# Designing a minibinder against an S4 domain protein

The target was an RNA-binding S4 domain-containing protein from Aestuariivirga.

Target sequence: MDKWLVYARFVKHRSTATELVENGLVRLNSQRITKPAHALKPGDILTLNLPREVRVIRVLGEAEKRGPATQAQQLYEDLAPQPSHASAPENLGA

Starting binder sequence: SMIEELKKIMEILMVEPKGDKYVVAALFDGRPALVVWFPKSEVEGSPNFEEKIYEVHYEEYLKLKQ

Here is the predicted structure of the unmutated complex.
Amino acid sequence: MDKWLVYARFVKHRSTATELVENGLVRLNSQRITKPAHALKPGDILTLNLPREVRVIRVLGEAEKRGPATQAQQLYEDLAPQPSHASAPENLGA
Amino acid sequence: SMIEELKKIMEILMVEPKGDKYVVAALFDGRPALVVWFPKSEVEGSPNFEEKIYEVHYEEYLKLKQ
């Protein structure tokens, strides 16, 4: 899981991905996952509680390295592609 | 009830406090997913927060389908 988050370009560094997972900020199919090495498979749904946004994505594939952004976008489908700050689209107050 | 009907078409993926709000992500029948932010005053002062979650997400879902 942690490497995949880097390869898909949700975070820049693996240490950041590890912290995200260990702090309970990643859910896999609605379940909080805290093991950075937790396996992912195509069809898995991740909910990412990031510092300034929340992302909901479906895993489509794997990678062996952090490639360009166009390759990274092939690893997932964004299930919430528009600003989902409905009714009161207040950015985190930060 | 309306909540029971809405639970048939949407799954709550996450409910978390975040800053001065709560963030709730919901998934409608595999697609789309919607992320809604609720002021804590609407959550902590409301006995019907669960109902509000489902209603607001459904209203936003309907806007997408228009």

All structures and binding outcomes described here came from computational prediction rather than measurement.

## Strands 2 and 3 and the target's tail

The first variant carried K21W, and its predicted binding was enhanced. On the binder's strand 2, K21 had made no lasting contact, whereas W21 lay against P89 in the target's C-terminal tail. An aromatic face pairs well with a proline ring, which probably explained the gain. This variant became the parent, the design to which further substitutions were added.

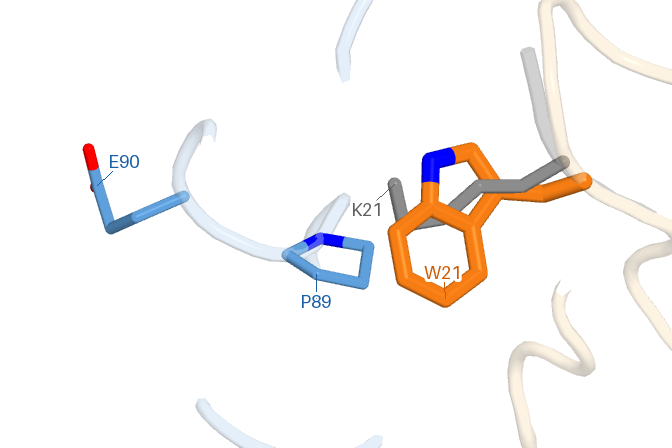
K21W beside target P89 and E90, with the old side chain gray, the new one orange and target residues blue. These views use one predicted model apiece and draw its polar contacts as dashes; the description keeps to bonds found in a majority of the models.

P32T, W37Y and V56T together were probably a neutral change by prediction. On strand 3, W37 had rested against target A88, while Y37 met target H85 and formed backbone hydrogen bonds with target S84 and A86. Binder position 32 still grazed target L79, and T56 on helix 2 just reached target A86. One arrangement of the tail seemed to have been traded for a comparable one, and the parent stayed.

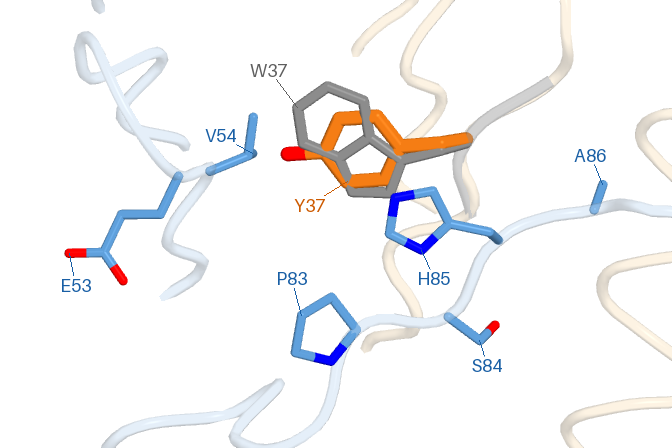
W37Y near target V54, S84, H85 and A86, with the old binder laid onto the new pose.

## Strand 1 and the target's sheet

Relative to the parent, M14F, K18N and W21K made a far poorer predicted binder, with no reliable docking arrangement. In the parent, M14 on strand 1 nestled among target R27, T47, N49 and V54, and K18 hydrogen-bonded to target N49 and the backbone of L50. A rigid phenylalanine may have fitted poorly, and asparagine may have been too short. The tryptophan beside target P89 went too, so no single cause could be assigned.

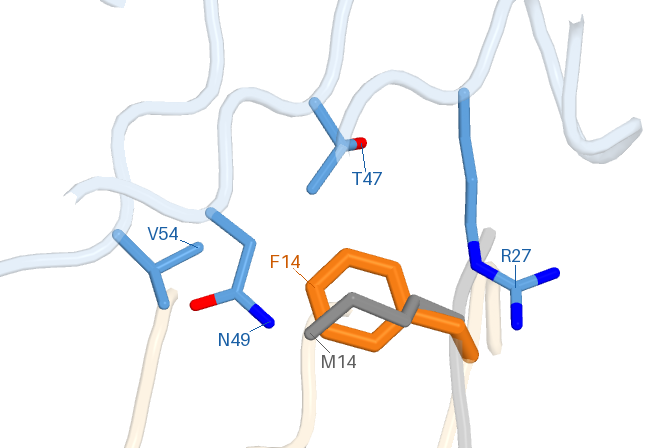
M14F with target R27, T47, N49 and V54.

The model suggested that L13F, M14S and R31L left affinity far lower than before, and it could not place the binder with certainty. Binder L13 had lain against target V56, and R31 on strand 3 had formed a salt bridge with target E77. The variant enlarged position 13, stripped most of the nonpolar surface from position 14 and removed that charge, any of which might have mattered.

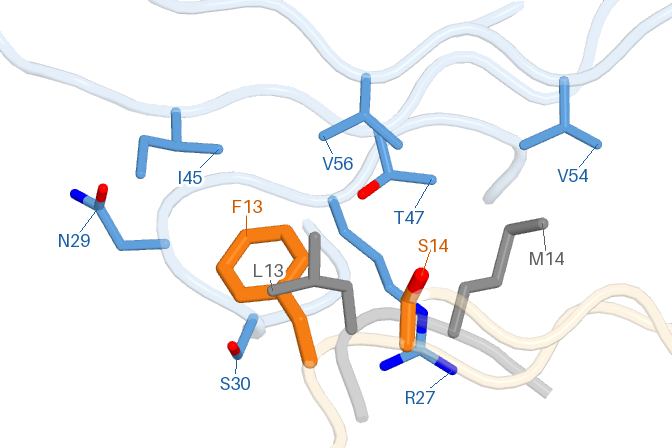
L13F and M14S among target R27, S30, I45, T47, V54 and V56.

The thing to know about K18S with E60L was that the pair greatly weakened the predicted interaction. No dependable complex emerged. E60, on helix 2, had no persistent target contact, so suspicion fell on position 18, where serine probably could not span the distance to target N49 and L50.

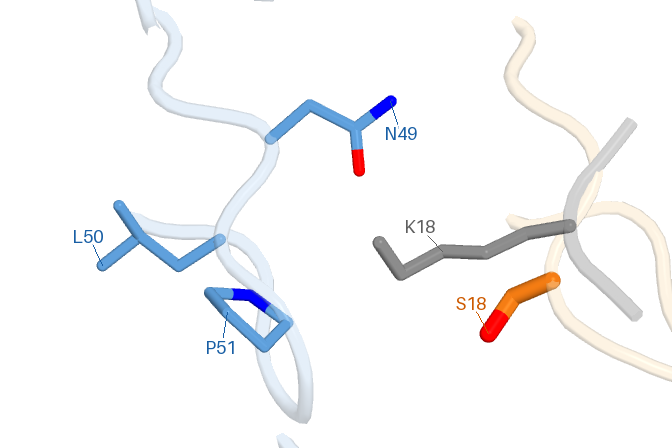
K18S near target N49, L50 and P51, with the variant laid onto the earlier design's pose.

## Strand 3 and the loop beside the tail

It seemed that R31K and V36H, placed in the parent, were favorable to predicted binding. K31 kept the salt bridge with target E77 without the arginine's close approach to target R58, perhaps easing repulsion between like charges. H36, like the valine, only brushed target H85.

The tail also made new contacts: target L92 met the side chain of binder K18 and the backbone of binder D20, and binder W21 hydrogen-bonded to the backbone of target N91. Neither substitution could be credited separately, and both were carried forward as the new parent.

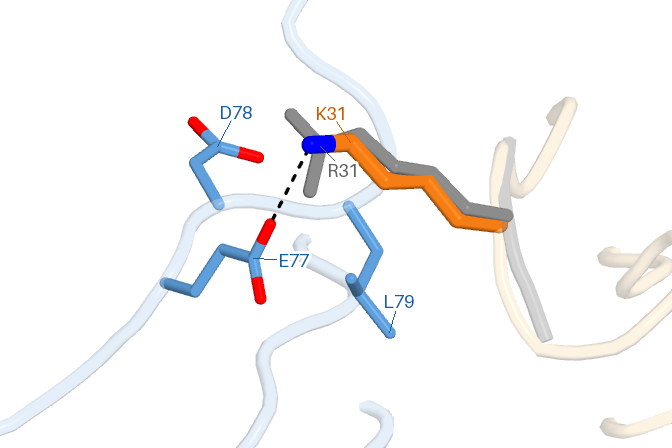
R31K with target E77, D78 and L79.

The next variant carried W37Y alone, and predicted binding was diminished. In this parent, W37 hydrogen-bonded to the backbone of target H85 and S87 and lay against S87, A88, P89 and L92. Tyrosine kept most of the packing but lost those bonds, and binder D20 and W21 lost their hold on target N91 and L92. Tyrosine had been tolerated earlier, in a different parent and alongside other substitutions, but this arrangement of the tail apparently depended on the larger indole ring.

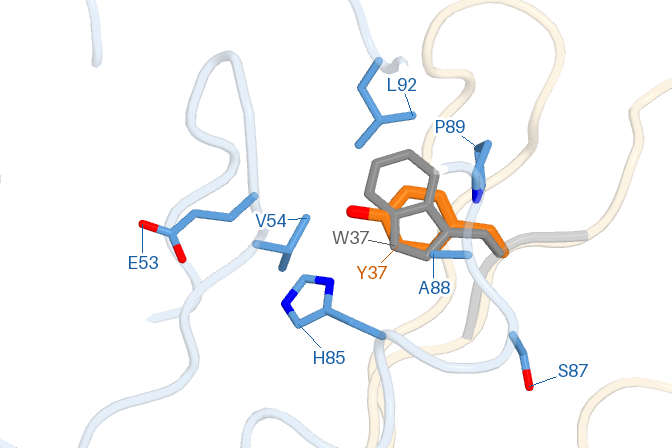
W37Y with target V54, H85, S87, A88, P89 and L92.

G19M with E60D was predicted to give a probably worse binder. M19, in the loop between strands 1 and 2, pressed against target L92, which glycine had only skimmed. However, binder K18, D20 and W21 lost contacts with target L92 and N91. Position 60 still just reached target H85. The methionine may have displaced the tail or altered the turn, although it was not tested alone.

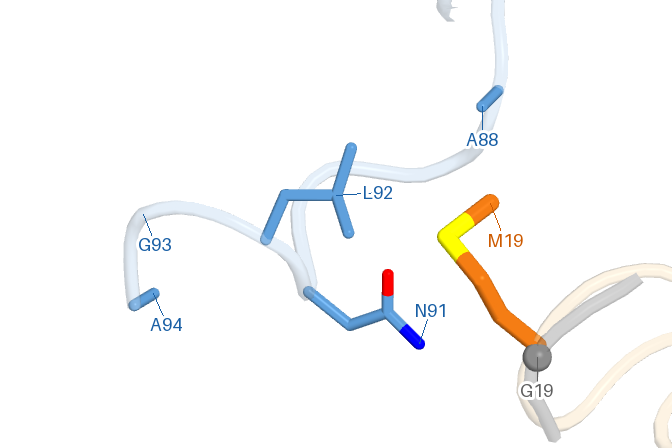
G19M with target A88, N91, L92, G93 and A94.

Compared with the parent, W37Y, E55R and V56T made a poorer predicted binder. Of the tryptophan's contacts, Y37 retained only target P89. Binder D20 lost its backbone bond to target L92, and binder V35 parted from target A86. Positions 55 and 56 on helix 2 had no lasting target contact before or after, so the tyrosine was the likeliest cause.

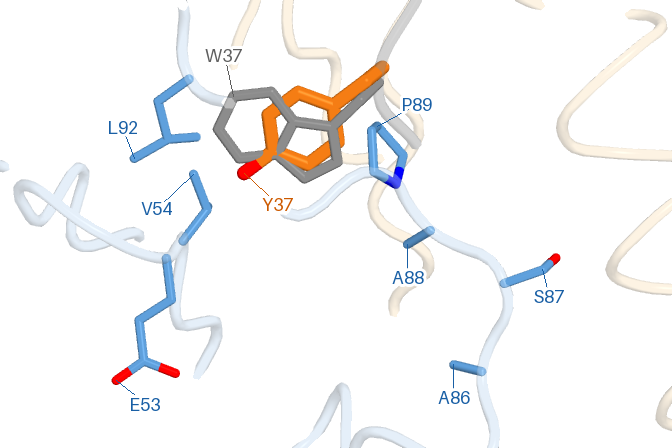
W37Y with target V54, A86, S87, A88, P89 and L92.

## The edges of the interface

The model suggested that L64K lowered affinity. On helix 2, L64 had lightly touched target Q82, while lysine found no steady partner. Binder W37 gained contact with target V54, but binder W21 lost its bond to target N91. A nonpolar residue may have helped position the tail, though these small shifts did not fully explain the result.

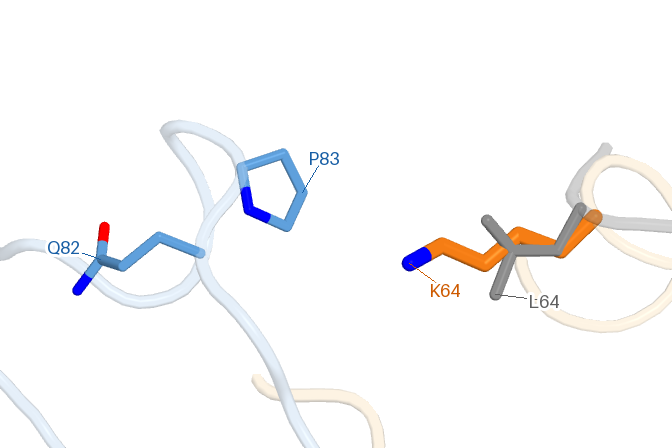
L64K beside target Q82 and P83.

The point about V15I was that it left the predicted interaction essentially alone. Both residues, on strand 1, only grazed target R27, so the extra methyl group apparently had little to engage. The parent was retained.

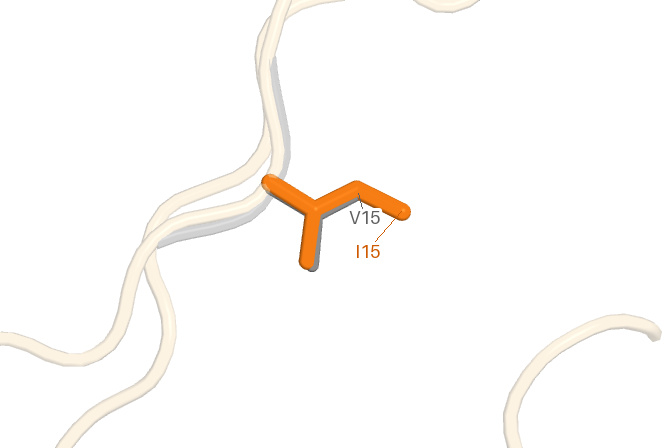
V15I, with no target residue close enough to be drawn.

D29Y, P32T and E60L together appeared favorable to predicted binding. T32 settled against target P81, where proline had only brushed target L79. Loop position 29 stayed clear of the target, and position 60 remained marginal to target H85. Binder K18 gained contact with target P51, while binder K31 lost its salt bridge to target E77.

The threonine was a plausible contributor, but it was not isolated and had earlier appeared in a neutral variant. All three substitutions entered the new parent. The presence of E60L here also pointed toward K18S as the cause of that pair's earlier drop.

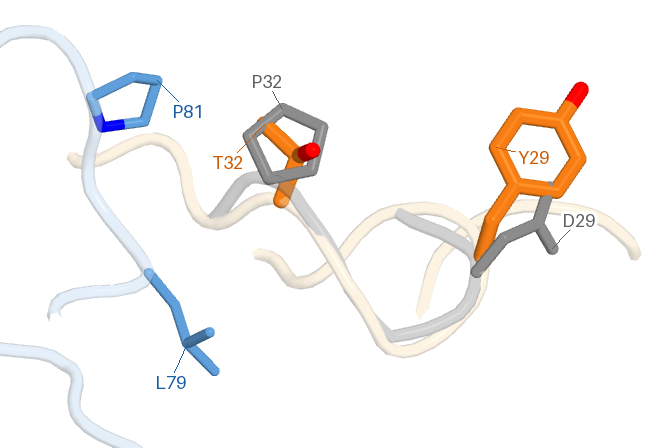
P32T and D29Y with target L79 and P81.

## The faces of strands 1 and 3

In the W37V variant, predicted binding was reduced. W37 had linked target V54 with S87, A88, P89 and L92, and hydrogen-bonded to the backbone of target A86 and S87. Valine kept none of this, and binder K18, D20 and W21 also lost contacts. A small nonpolar side chain seemed unable to hold the tail against the rest of the interface.

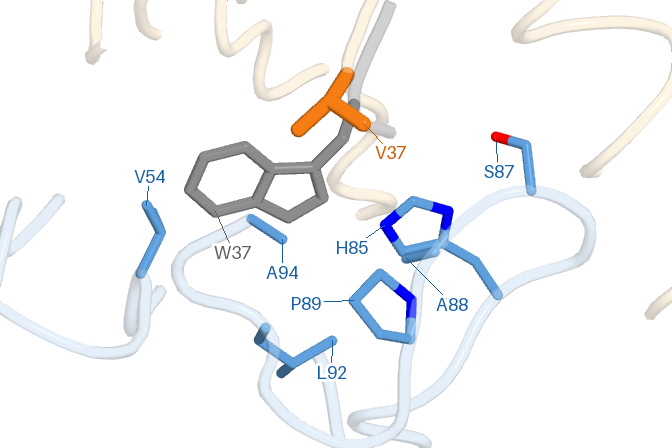
W37V with target V54, H85, S87, A88, P89 and L92.

L13F, E16R and D20E were predicted to give a much worse binder, without a trustworthy bound structure. Binder E16 on strand 1 had formed salt bridges with target R27 and R32, so an arginine there would be expected to repel both. The variant also changed the leucine against target V56 and the loop residue whose backbone bonded to target L92, leaving the causes entangled.

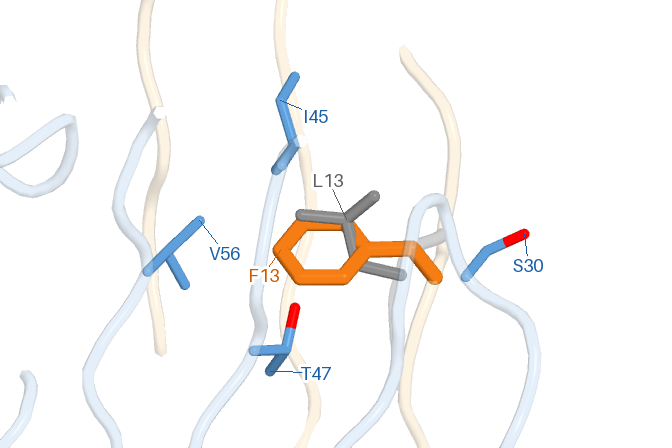
L13F near target S30, I45, T47 and V56, with the variant laid onto the earlier design's pose.

Relative to the parent, I12M and L13A made a weaker predicted binder. Position 12 skimmed target S30 with either residue. A13 lost the leucine's contact with target V56 and only grazed target R27, S30 and T47, while binder K18 lost target P51. Alanine probably left this nonpolar site underfilled.

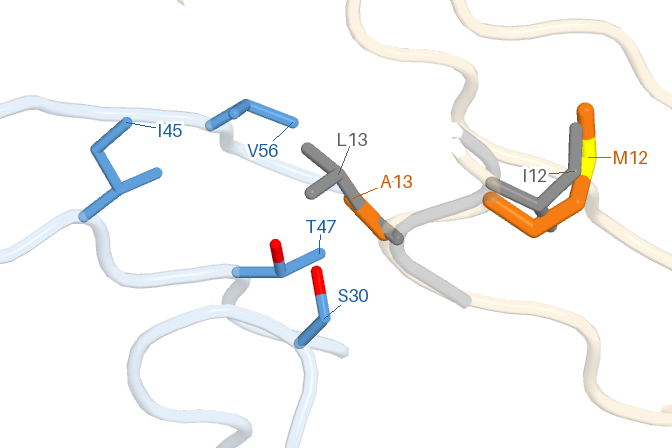
L13A and I12M with target S30, I45, T47 and V56.

According to the model, T32S, W37D and L64V left affinity far lower. S32 lost target P81, D37 lost all of the tryptophan's contacts, and V64 no longer reached target P81 and Q82 as the leucine had in this parent. Binder K18, D20 and W21 lost contacts too, and a new one between binder L27 and target I45 did not compensate. Each substitution removed nonpolar surface beside the tail, and the effects may have added up.

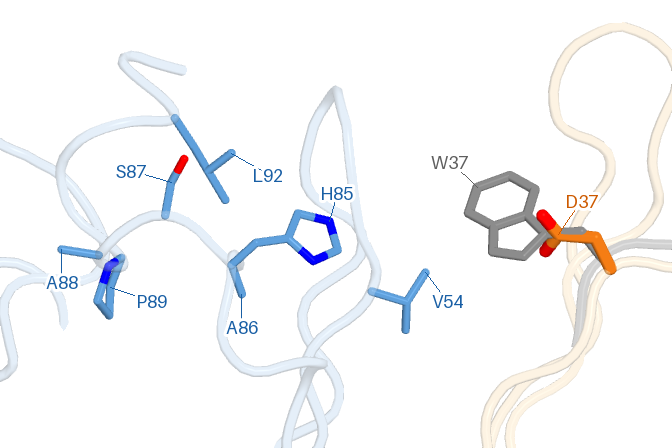
W37D with target V54, H85, A86, S87, A88, P89 and L92.

The main point about E11D, L27G and L64D was that they weakened the predicted interaction. Binder position 11 lost its light contact with target S30, and position 27 those with target I45 and L79. D64 left target P81 and Q82, and binder L13 came away from target V56. Aspartate was probably a poor partner for a proline ring, and glycine may have loosened strand 2.

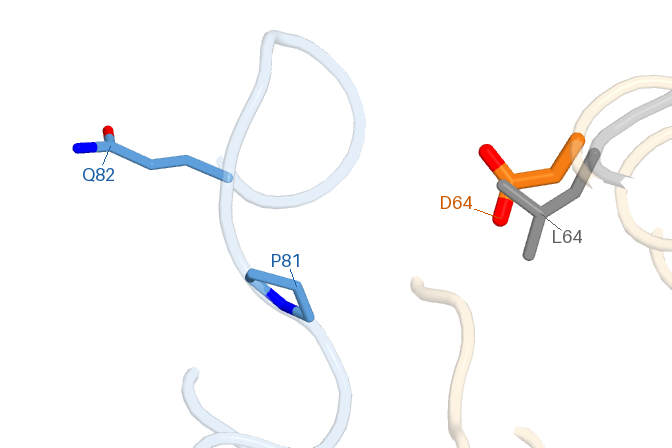
L64D beside target P81 and Q82.

L13F on its own appeared strongly unfavorable to predicted binding. Phenylalanine kept target V56 and added target S30 and T47, but binder M14 lost target N49 and binder W37 lost target L92. The ring may have wedged the surfaces apart, so extra local contact came at the expense of the wider fit. This substitution could therefore have accounted for both earlier drops that included it.

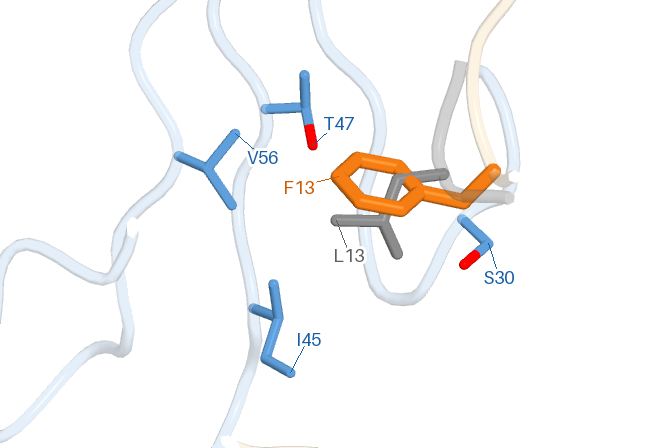
L13F with target S30, I45, T47 and V56.

## What the target wants from a binder

The best design carried K21W, D29Y, R31K, P32T, V36H and E60L, and was predicted to bind far better than the start, with a confidently modelled interface.

Final binder sequence: SMIEELKKIMEILMVEPKGDWYVVAALFYGKTALVHWFPKSEVEGSPNFEEKIYEVHYELYLKLKQ

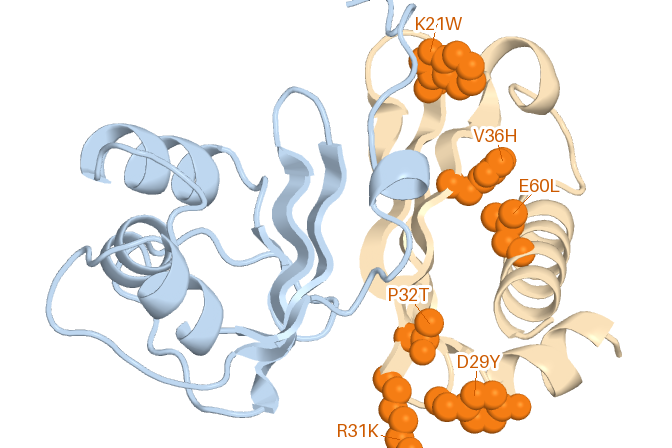
The final complex, with the target pale blue, the binder pale orange and side chains that differ from the start as orange spheres.

Against the target's sheet, the predictions favored medium-sized nonpolar side chains: binder L13 on target V56, and binder M14 among target R27, T47, N49 and V54. Binder V23, A33 and V35 extended this patch but were never varied. Around it, the favored design kept an acidic E16 facing target R27 and R32, and a long K18 reaching target N49 and L50.

Along the target's tail, the predictions favored tryptophans at binder positions 21 and 37, which offered broad rings to target P89 and L92 and hydrogen bonds to the tail's backbone. Binder T32 and L64 supported target P81. Glycine at 19 and lysine at 31 were also favored, though only on evidence from combined substitutions.

The clearest things to avoid, by prediction, were phenylalanine at binder position 13, smaller replacements for W37 and a charge at 64. Variants that shrank L13, replaced M14, shortened K18 or reversed the charge of E16 also fared worse, always alongside other changes.